# Designing a nanobody against UniProt Q9LMT1

The target is UniProt protein Q9LMT1, or a domain of it: MLEKESDLTAMEKPNNKHAADSFSSEDLVSPVKKAKKSEEVSGGGEAVAAVGNREAEEDKPSFVSEEKKEFLVEADVAEDKGARHTMEDVWVVLPDASLDFPGTLRCAHFAIYDGHGGRLAAEFAKKHLHLNVLSAGLPRELLDVKVAKKAILEGFRKTDELLLQKSVSGGWQDGATAVCVWILDQKVFVANIGDAKAVLARSSTTNELGNHTEAGNPLKAIVLTREHKAIYPQERSRIQKSGGVISSNGRLQGRLEVSRAFGDRHFKKFGVSATPDIHAFELTERENFMILGCDGLWEVFGPSDAVGFVQKLLKEGLHVSTVSRRLVKEAVKERRCKDNCTAIVIVFKRV

The starting nanobody, numbered sequentially along its chain: QVQLVESGGGLVQAGGSLRLSCAASGFTFSSYAMGWYRQAPGKQRELVAAIYSKGSTRYGDFVKGRFTISRGNAKNTVYLQMNSLSVEDTAVYYCAAEVEVEDSETGFYYTEYYWGQGTQVTVSS

Predicted starting complex, target first:
Amino acid sequence: MLEKESDLTAMEKPNNKHAADSFSSEDLVSPVKKAKKSEEVSGGGEAVAAVGNREAEEDKPSFVSEEKKEFLVEADVAEDKGARHTMEDVWVVLPDASLDFPGTLRCAHFAIYDGHGGRLAAEFAKKHLHLNVLSAGLPRELLDVKVAKKAILEGFRKTDELLLQKSVSGGWQDGATAVCVWILDQKVFVANIGDAKAVLARSSTTNELGNHTEAGNPLKAIVLTREHKAIYPQERSRIQKSGGVISSNGRLQGRLEVSRAFGDRHFKKFGVSATPDIHAFELTERENFMILGCDGLWEVFGPSDAVGFVQKLLKEGLHVSTVSRRLVKEAVKERRCKDNCTAIVIVFKRV
Amino acid sequence: QVQLVESGGGLVQAGGSLRLSCAASGFTFSSYAMGWYRQAPGKQRELVAAIYSKGSTRYGDFVKGRFTISRGNAKNTVYLQMNSLSVEDTAVYYCAAEVEVEDSETGFYYTEYYWGQGTQVTVSS
């Protein structure tokens, strides 16, 4: 037998590093928002974060090395339908995302899926993506950035493959964009398809050293994701090579603005892809928090504006659950976001 | 190179109106939020109005319906119509844009604020 019969774990998949090359600064645009609703409990695979202490036992000789720097990940979500009748946003908050894949590496997972044409694709992605990423070999013992990116890429491919099969049999037309985070030990992986956005709040080392006032310096907003729209050069090229037509309003076949999504089965033959952009970075003292948001949030908040809003509330001592609720309330009630609005705030606290 | 050039300021009597314009170049104008800020002598710069790429608007509390922000994407220009002006509106008015710029070394996008040189608005009693 030349092929393994199991499709679950250790699956050999096509070597594909091309998703990491899809970044382009020339095509920056504001996000387009979609409605979303939370249906599932955030703690469905609720994590007990007991794994975080193992490093202290093995890597801390009492007389030789400085203390290993550790931090806690605290996160929460808030959502609002806005002015829509339906909620098509779906989210995942798993501070311990090990599930049935135990290991010594910390594993946390956070995601927002912004459904369009219904919530079925977003719900499917919530149920399957993380499991498919784990099954594809997301590292649980020894961190390897290339292996992790490969597992995430395969997880997206497999999730979309299964969703499309279900869409044919079920008559689904639904699609969903995604912004996803995995934290493995001290490395953060961000993956996206579509127009949801992840923003990192990062301090400057120089500002901390050069200022003796009691006031803290503003955090810098770093956008970790790039939107995928049919009008962007790389996306446009793929669509046109597949026979897709981008109309004067910038939509594929006159209908679909995003160029990457789960589902959307009728558009896959025209180059709509579920292949994510994937970024990774190391957590240090400088990374304070992240904000994940659907396009509804970013329609009424610029990245720096959102970081400043969250920073102010955290400095007042508010818990992340209150911070996330106030962020969404500001977007919907004060700034009059009319679409579904969902935000996840992920705080990195040093211990 | 991002450039923001304000015009339309000047001297006006209380109760009067002015229309400010800001011509933008060096970036994809229709993709980004634009704003107007103001700074009176001895005071901090404060938001007057913002307009997002899809047309959503936001105003500072002091505006109280007197000002309207708009954008002409074909002309790469953002406008501020100011009505019912009072002496407290006397300030330098600045056009602003928050633009996302890729860091070629990391592939992340840093946000950069760009400001115009400002245009003086003076309201006489």
């Amino acid at each position: 037998m030349l092929e393994k019969e199991s499709d679950l774990t250790a699956m050999e998949k096509p070597n594909n590093k091309h998703a990491a090359d899809s970044f382009s600064s020339e095509d920056l645009v504001s996000p387009v928002k979609k409605a979303k609703k939370s249906e599932e409990v955030s703690g469905g695979g609720e994590a007990v974060a007991a794994v975080g202490n193992r490093e202290a036992e093995e890597d801390k000789p009492s007389f030789v090395s400085e203390e290993k720097k550790e931090f806690l990940v605290e996160a929460d979500v808030a959502e609002d339908k806005g002015a829509r009748h339906t909620m098509e946003d779906v989210w995942v908050v798993l501070p311990d995302a090990s599930l049935d894949f135990p290991g010594t590496l910390r594993c946390a997972h956070f995601a927002i899926y912004d459904g369009h044409g219904g919530r079925l694709a977003a719900e499917f992605a919530k149920k399957h993506l993380h499991l498919n990423v784990l099954s594809a070999g997301l590292p649980r013992e020894l961190l390897d950035v290339k292996v992790a990116k490969k597992a995430i890429l395969e997880g997206f491919r497999k999730t979309d493959e299964l969703l499309l099969q279900k869409s044919v049999s079920g008559g689904w037309q639904d699609g969903a964009t995604a912004v996803c985070v995995w934290i493995l030990d001290q490395k953060v992986f961000v993956a996206n398809i579509g127009d949801a956005k992840a923003v990192l709040a990062r301090s400057s080392t120089t500002n901390e050293l050069g200022n003796h006032t009691e006031a803290g310096n503003p955090l810098k907003a770093i956008v970790l994701t790039r939107e995928h729209k049919a009008i962007y050069p790389q996306e446009r090229s793929r669509i046109q090579k597949s026979g897709g037509v981008i109309s004067s309003n910038g939509r594929l076949q006159g209908r679909l603005e995003v160029s990457r999504a789960f589902g959307d089965r009728h558009f896959k033959k025209f180059g709509v892809s579920a292949t994510p952009d994937i970024h990774a970075f190391e957590l240090t003292e400088r990374e304070n928090f992240m904000i994940l948001g659907c396009d509804g949030l970013w329609e009424v908040f610029g990245p720096s504006d959102a970081v400043g809003f969250v920073q102010k509330l955290l400095k007042e001592g508010l818990h992340v659950s209150t911070v996330s609720r106030r962020l969404v309330k500001e977007a919907v009630k004060e700034r009059r976001c009319k679409d579904n609005c969902t935000a996840i705030v992920i705080v990195f606290k040093r211990v | 190179q991002v450039q923001l050039v304000e015009s339309g300021g000047g001297l006006v009597q209380a109760g009067g109106s002015l229309r400010l314009s800001c011509a933008a170049s060096g970036f994809t104008f229709s993709s980004y939020a634009m704003g107007w800020y103001r700074q009176a002598p001895g005071k901090q710069r404060e938001l007057v109005a913002a307009i997002y790429s899809k047309g959503s608007t936001r105003y500072g509390d002091f505006v109280k319906g007197r000002f309207t922000i708009s954008r002409g994407n074909a002309k790469n220009t953002v406008y501020l119509q100011m009505n019912s002006l009072s002496v407290e509106d006397t300030a330098v008015y600045y056009c602003a844009a928050e633009v996302e710029v890729e860091d070629s070394e990391t592939g992340f996008y840093y946000t950069e604020y760009y400001w115009g040189q400002g245009t003086q608005v003076t309201v006489s009693s």

All structures and binding effects here are computed predictions that only experiments could confirm.

## CDR1 and the CDR2–CDR3 binding face

What happens with F27→S and G35→S, at binder CDR1 residues that make no steady contact with the target?

The design ranks worse than its parent sequence, the starting nanobody. It has no reliable binding pose, so contacts cannot explain the drop.

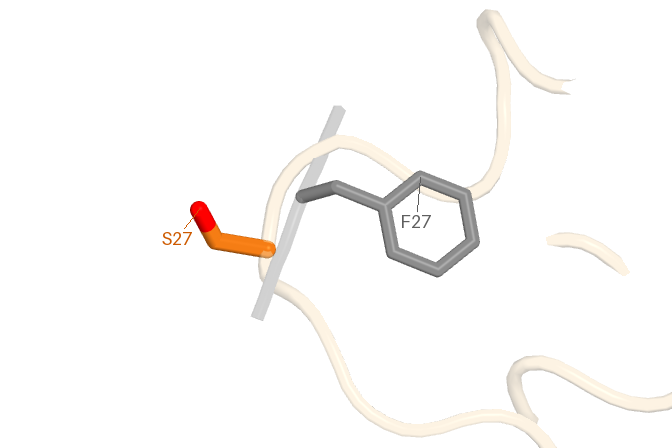
F27→S, with no target residue near enough to draw; close-ups show old side chains in gray, new ones in orange and target residues in blue. Each close-up shows one of several predicted models, with close polar atoms joined by dashes; the description keeps to bonds found in a majority of the models.

What if F27→S is paired with A33→V, at another CDR1 position without a steady target partner?

This also ranks worse, and the nanobody again cannot be placed with confidence. The edits may disturb the loop's shape, but neither is tested alone.

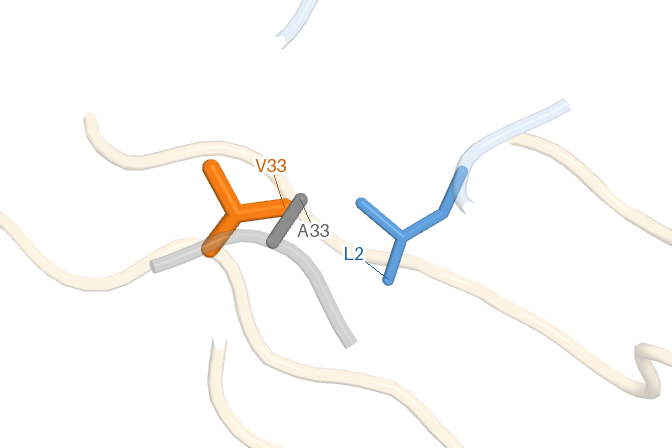
A33→V, shown with target L2.

How do T28→H, R58→W, E98→Y and F108→M fare together? Binder T28 has no steady contact, while R58 forms a salt bridge with target D305 and lies against the like-charged R335. Binder E98 hydrogen-bonds to target S304, and F108 nestles among target I222, L224, H279 and F281.

The combination is expected to reduce affinity, and no dependable pose emerges. Losing a salt bridge, a charged hydrogen-bond acceptor and an aromatic ring could each contribute. The parent sequence stays unchanged.

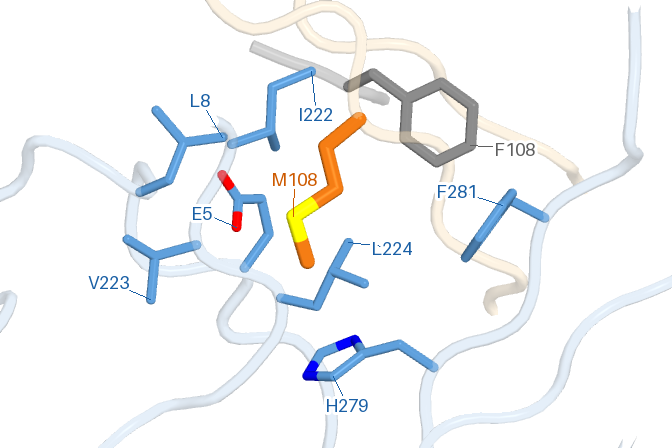
F108→M, with target residues including I222, L224, H279 and F281.

## The tip of CDR3

What comes of F27→S and T28→I in CDR1, with V101→T and T106→M in CDR3? None of the old residues touches the target consistently.

This design ranks far better and becomes the parent sequence. The nanobody adopts a different pose, with M106 resting against target R202 and F281, while the other edited residues still lack steady contacts. Methionine's flexible, nonpolar chain suits an aromatic ring and an arginine's hydrocarbon stem, but the gain could equally come from altered loop shapes.

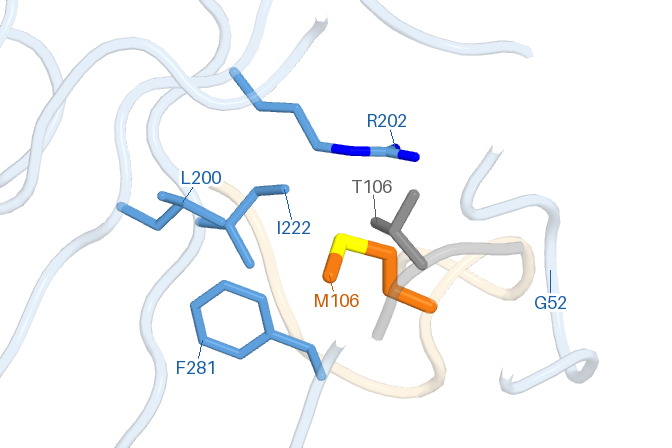
T106→M near target L200, R202, I222 and F281, with the old binder overlaid on the new pose.

What do S104→E, M106→Y and Y109→H do? Binder S104 has no steady partner, M106 touches target R202 and F281, and Y109 shares a backbone hydrogen bond with target V223.

Together they rank worse. Neither E104 nor Y106 holds a contact, and H109 only grazes target I222 and V223. As the pose shifts, binder E100 loses a salt bridge to target R226, and T111 loses its hydrogen bonds to target S304. New contacts from binder Y32, Y110 and T111 to target V223, R202 and A221, respectively, apparently fail to compensate.

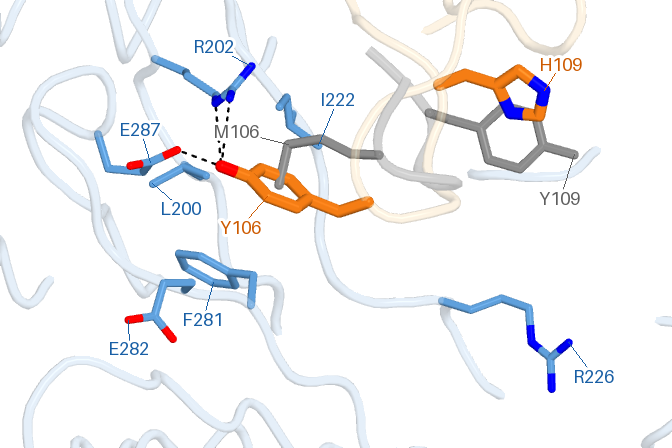
M106→Y and Y109→H, with target residues including R202, I222, R226 and F281.

What about S104→E with M106→Q, again replacing the unengaged serine and the methionine beside target R202 and F281?

The ranking is essentially unchanged, so the edits are not kept. In a shifted pose, E104 brushes target K13, Q106 brushes target M1 and L2, and binder F108 leaves target H279. The methionine's contacts therefore seem dispensable.

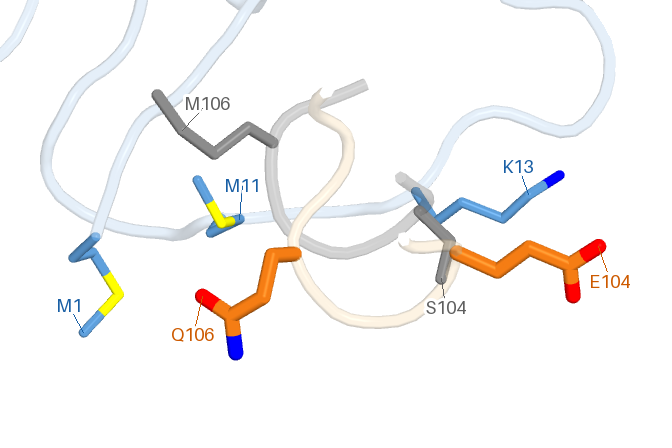
M106→Q and S104→E near target M1, M11 and K13, with the old binder overlaid on the new pose.

How does S104→E fare with M106→T and G107→N? Of the old residues, only M106 steadily touches the target, at R202 and F281.

These edits are expected to enhance affinity, and all enter the parent sequence. The restored T106 lies against target R202, N107 skims target H18, and E104 has no steady partner. The pose shifts, and binder Y113 loses contact with target D305. These contacts do not readily explain the gain, though methionine is evidently not required at 106.

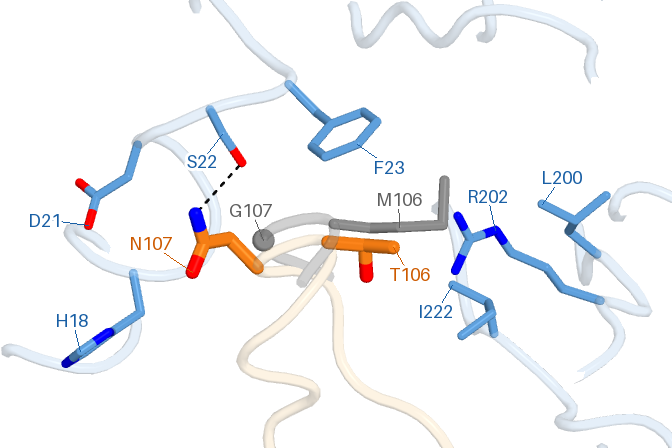
M106→T and G107→N, with target residues including H18, L200, R202 and I222.

## The framework and the binding loops

What is the effect of G60→A and F62→S, at binder framework positions with no steady target contact?

The design ranks about level with the parent sequence, which is retained. The pose shifts, but neither new residue engages the target, which may be why little changes.

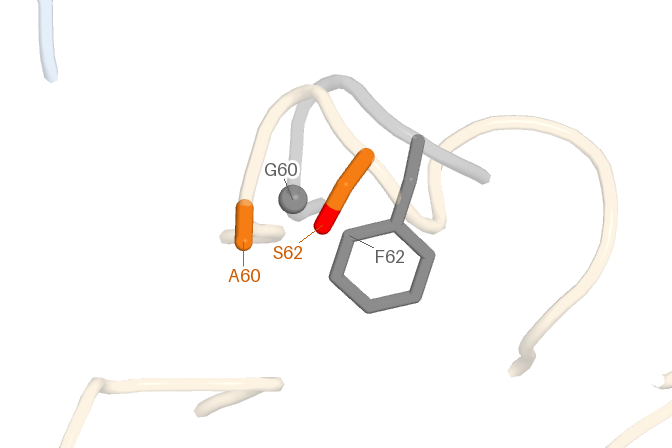
G60→A and F62→S, with no target residue near enough to draw.

What if G60→A and F62→S come with F29→S, at a CDR1 position that likewise lacks a target partner?

Predicted affinity stays about the same, and the edits are set aside. None of the new residues makes a steady contact. A shift brings binder K64 near the like-charged target R336, without an evident net cost.

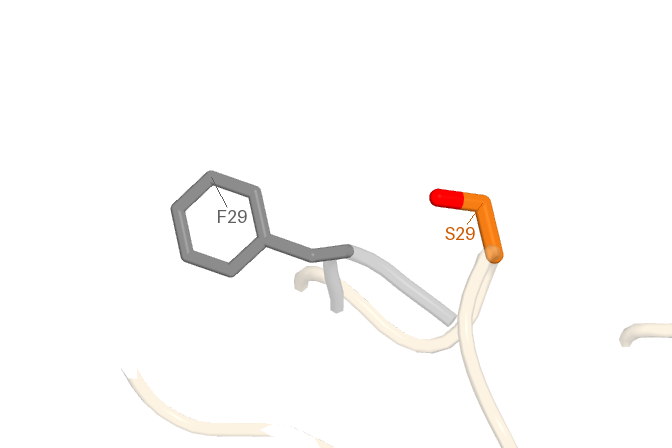
F29→S, with the old binder overlaid on the new pose and no target residue in drawing range.

And F29→S with G60→A, editing these non-contacting positions while keeping F62?

Again the ranking holds level and the parent sequence stands. Both positions remain unengaged as the pose shifts, suggesting that they tolerate these small side chains.

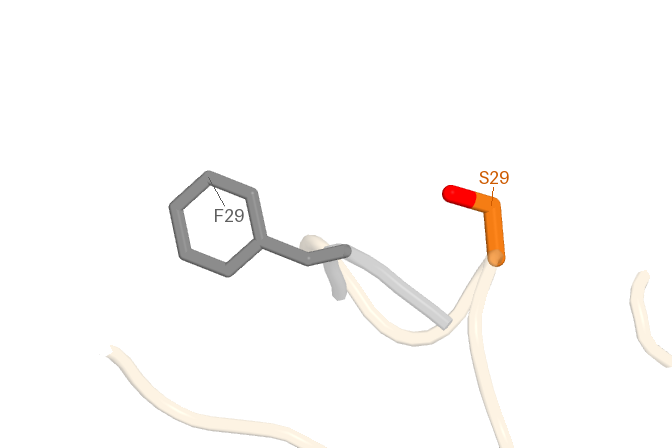
F29→S after overlaying the old binder on the new pose, with no target residue close enough to show.

What follows from F29→E, G60→A, F62→S and Y109→W? Among the old residues, only Y109 holds a steady contact, its backbone hydrogen bond to target V223.

This design ranks better, and all its edits are carried forward. W109 keeps the backbone bond and also lies against target V223 and R226. The other edited residues stay unengaged, and the shifted pose puts binder K64 near target R336.

Tryptophan's broad ring suits both a valine and an arginine, making it a plausible source of the gain. The framework edits make little difference on their own, but a contribution from E29 cannot be excluded.

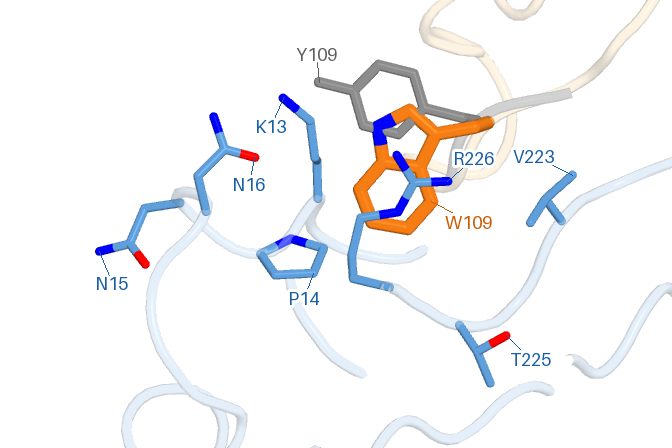
Y109→W, with target residues including V223, T225 and R226.

## Along CDR3 and across to CDR2

What does N107→G do, given that binder N107 has no steady contact in the current parent sequence?

It leaves the ranking about the same, and N107 is kept. The pose shifts and glycine finds no partner either, so the asparagine side chain probably contributes little here.

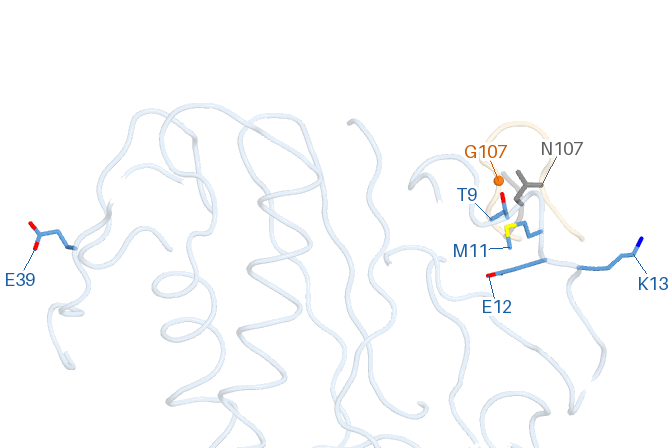
N107→G, with target residues including M11, E12 and K13.

How do R58→W, E98→S and W109→D fare? Binder R58 now forms a salt bridge with target E330 and lies against R335. Binder E98 touches target G302 and hydrogen-bonds to S304, while W109 engages target V223 and R226.

The design ranks far worse and yields no trustworthy pose. Likely causes include losing the salt bridge, shortening the hydrogen-bonding side chain and replacing a broad ring with a small acid, but their shares cannot be separated.

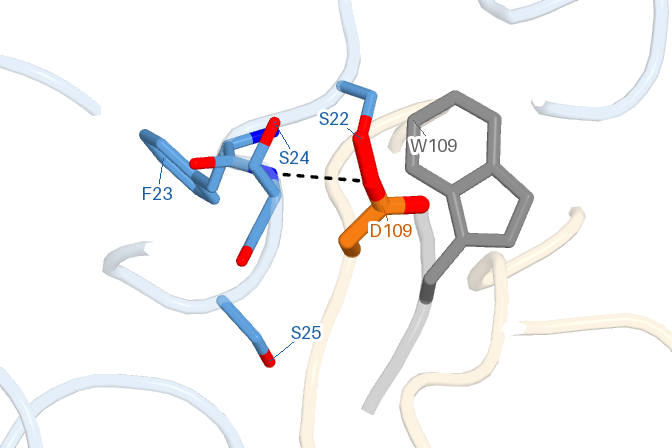
W109→D near target S22, F23, S24 and S25, with the old binder overlaid on the new pose.

What about E100→V, at the binder residue that forms a salt bridge with target R226?

This edit is expected to reduce affinity and is not kept. In a different pose, V100 makes only glancing contact with target L2 and S30. Valine cannot pair with arginine's charge, and because the edit stands alone, it suggests that the salt bridge helps orient the nanobody.

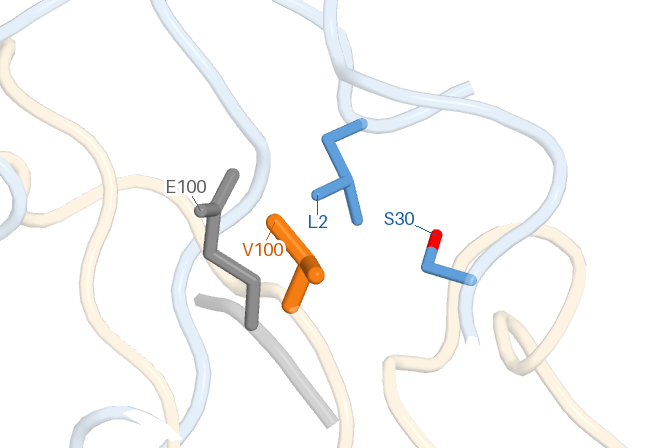
E100→V near target L2 and S30, with the old binder overlaid on the new pose.

## The whole interface

The best design carries F27→S, T28→I, F29→E, G60→A, F62→S, V101→T, S104→E, G107→N and Y109→W. It ranks far better than the starting nanobody, and its interface is predicted with confidence.

Its sequence is: QVQLVESGGGLVQAGGSLRLSCAASGSIESSYAMGWYRQAPGKQRELVAAIYSKGSTRYADSVKGRFTISRGNAKNTVYLQMNSLSVEDTAVYYCAAEVETEDEETNFWYTEYYWGQGTQVTVSS

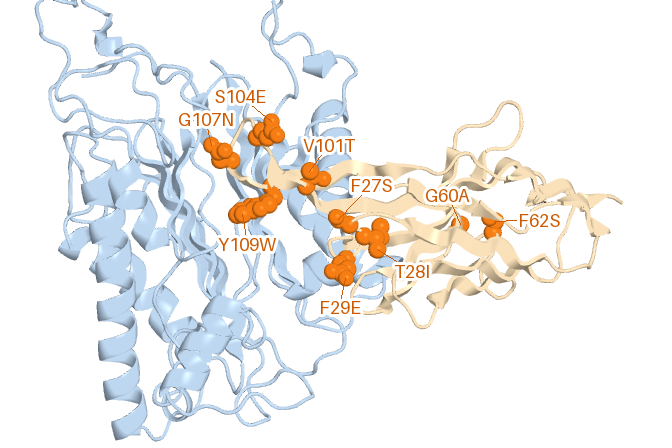
The final complex, with the target in pale blue, the binder in pale orange and side chains that differ from the start as orange spheres.

The predictions favor a CDR3 that meets the target's basic residues with acids. Binder E100 pairs with target R226, the best-supported case, while the unedited D103 pairs with target K220 and E105 with target R202 and R286.

They also favor aromatic side chains alongside backbone pairing. Binder F108 covers target I222, L224 and H279, and W109 covers target V223 and R226, while the backbones of binder W109 and T111 bond to target V223 and A221. Polar binder residues E98 and T111 hydrogen-bond to target S304. In CDR2, the aromatic Y52 lies along target E299 to F301, and the basic R58 pairs with target E330.

Binder positions 29, 60, 62 and 107 appear tolerant of the residues tried, and 106 does not need methionine. The predictions disfavor replacing the acid at 100 with valine, as well as combinations that strip the charges from 58 and 98 or put histidine or aspartate at 109.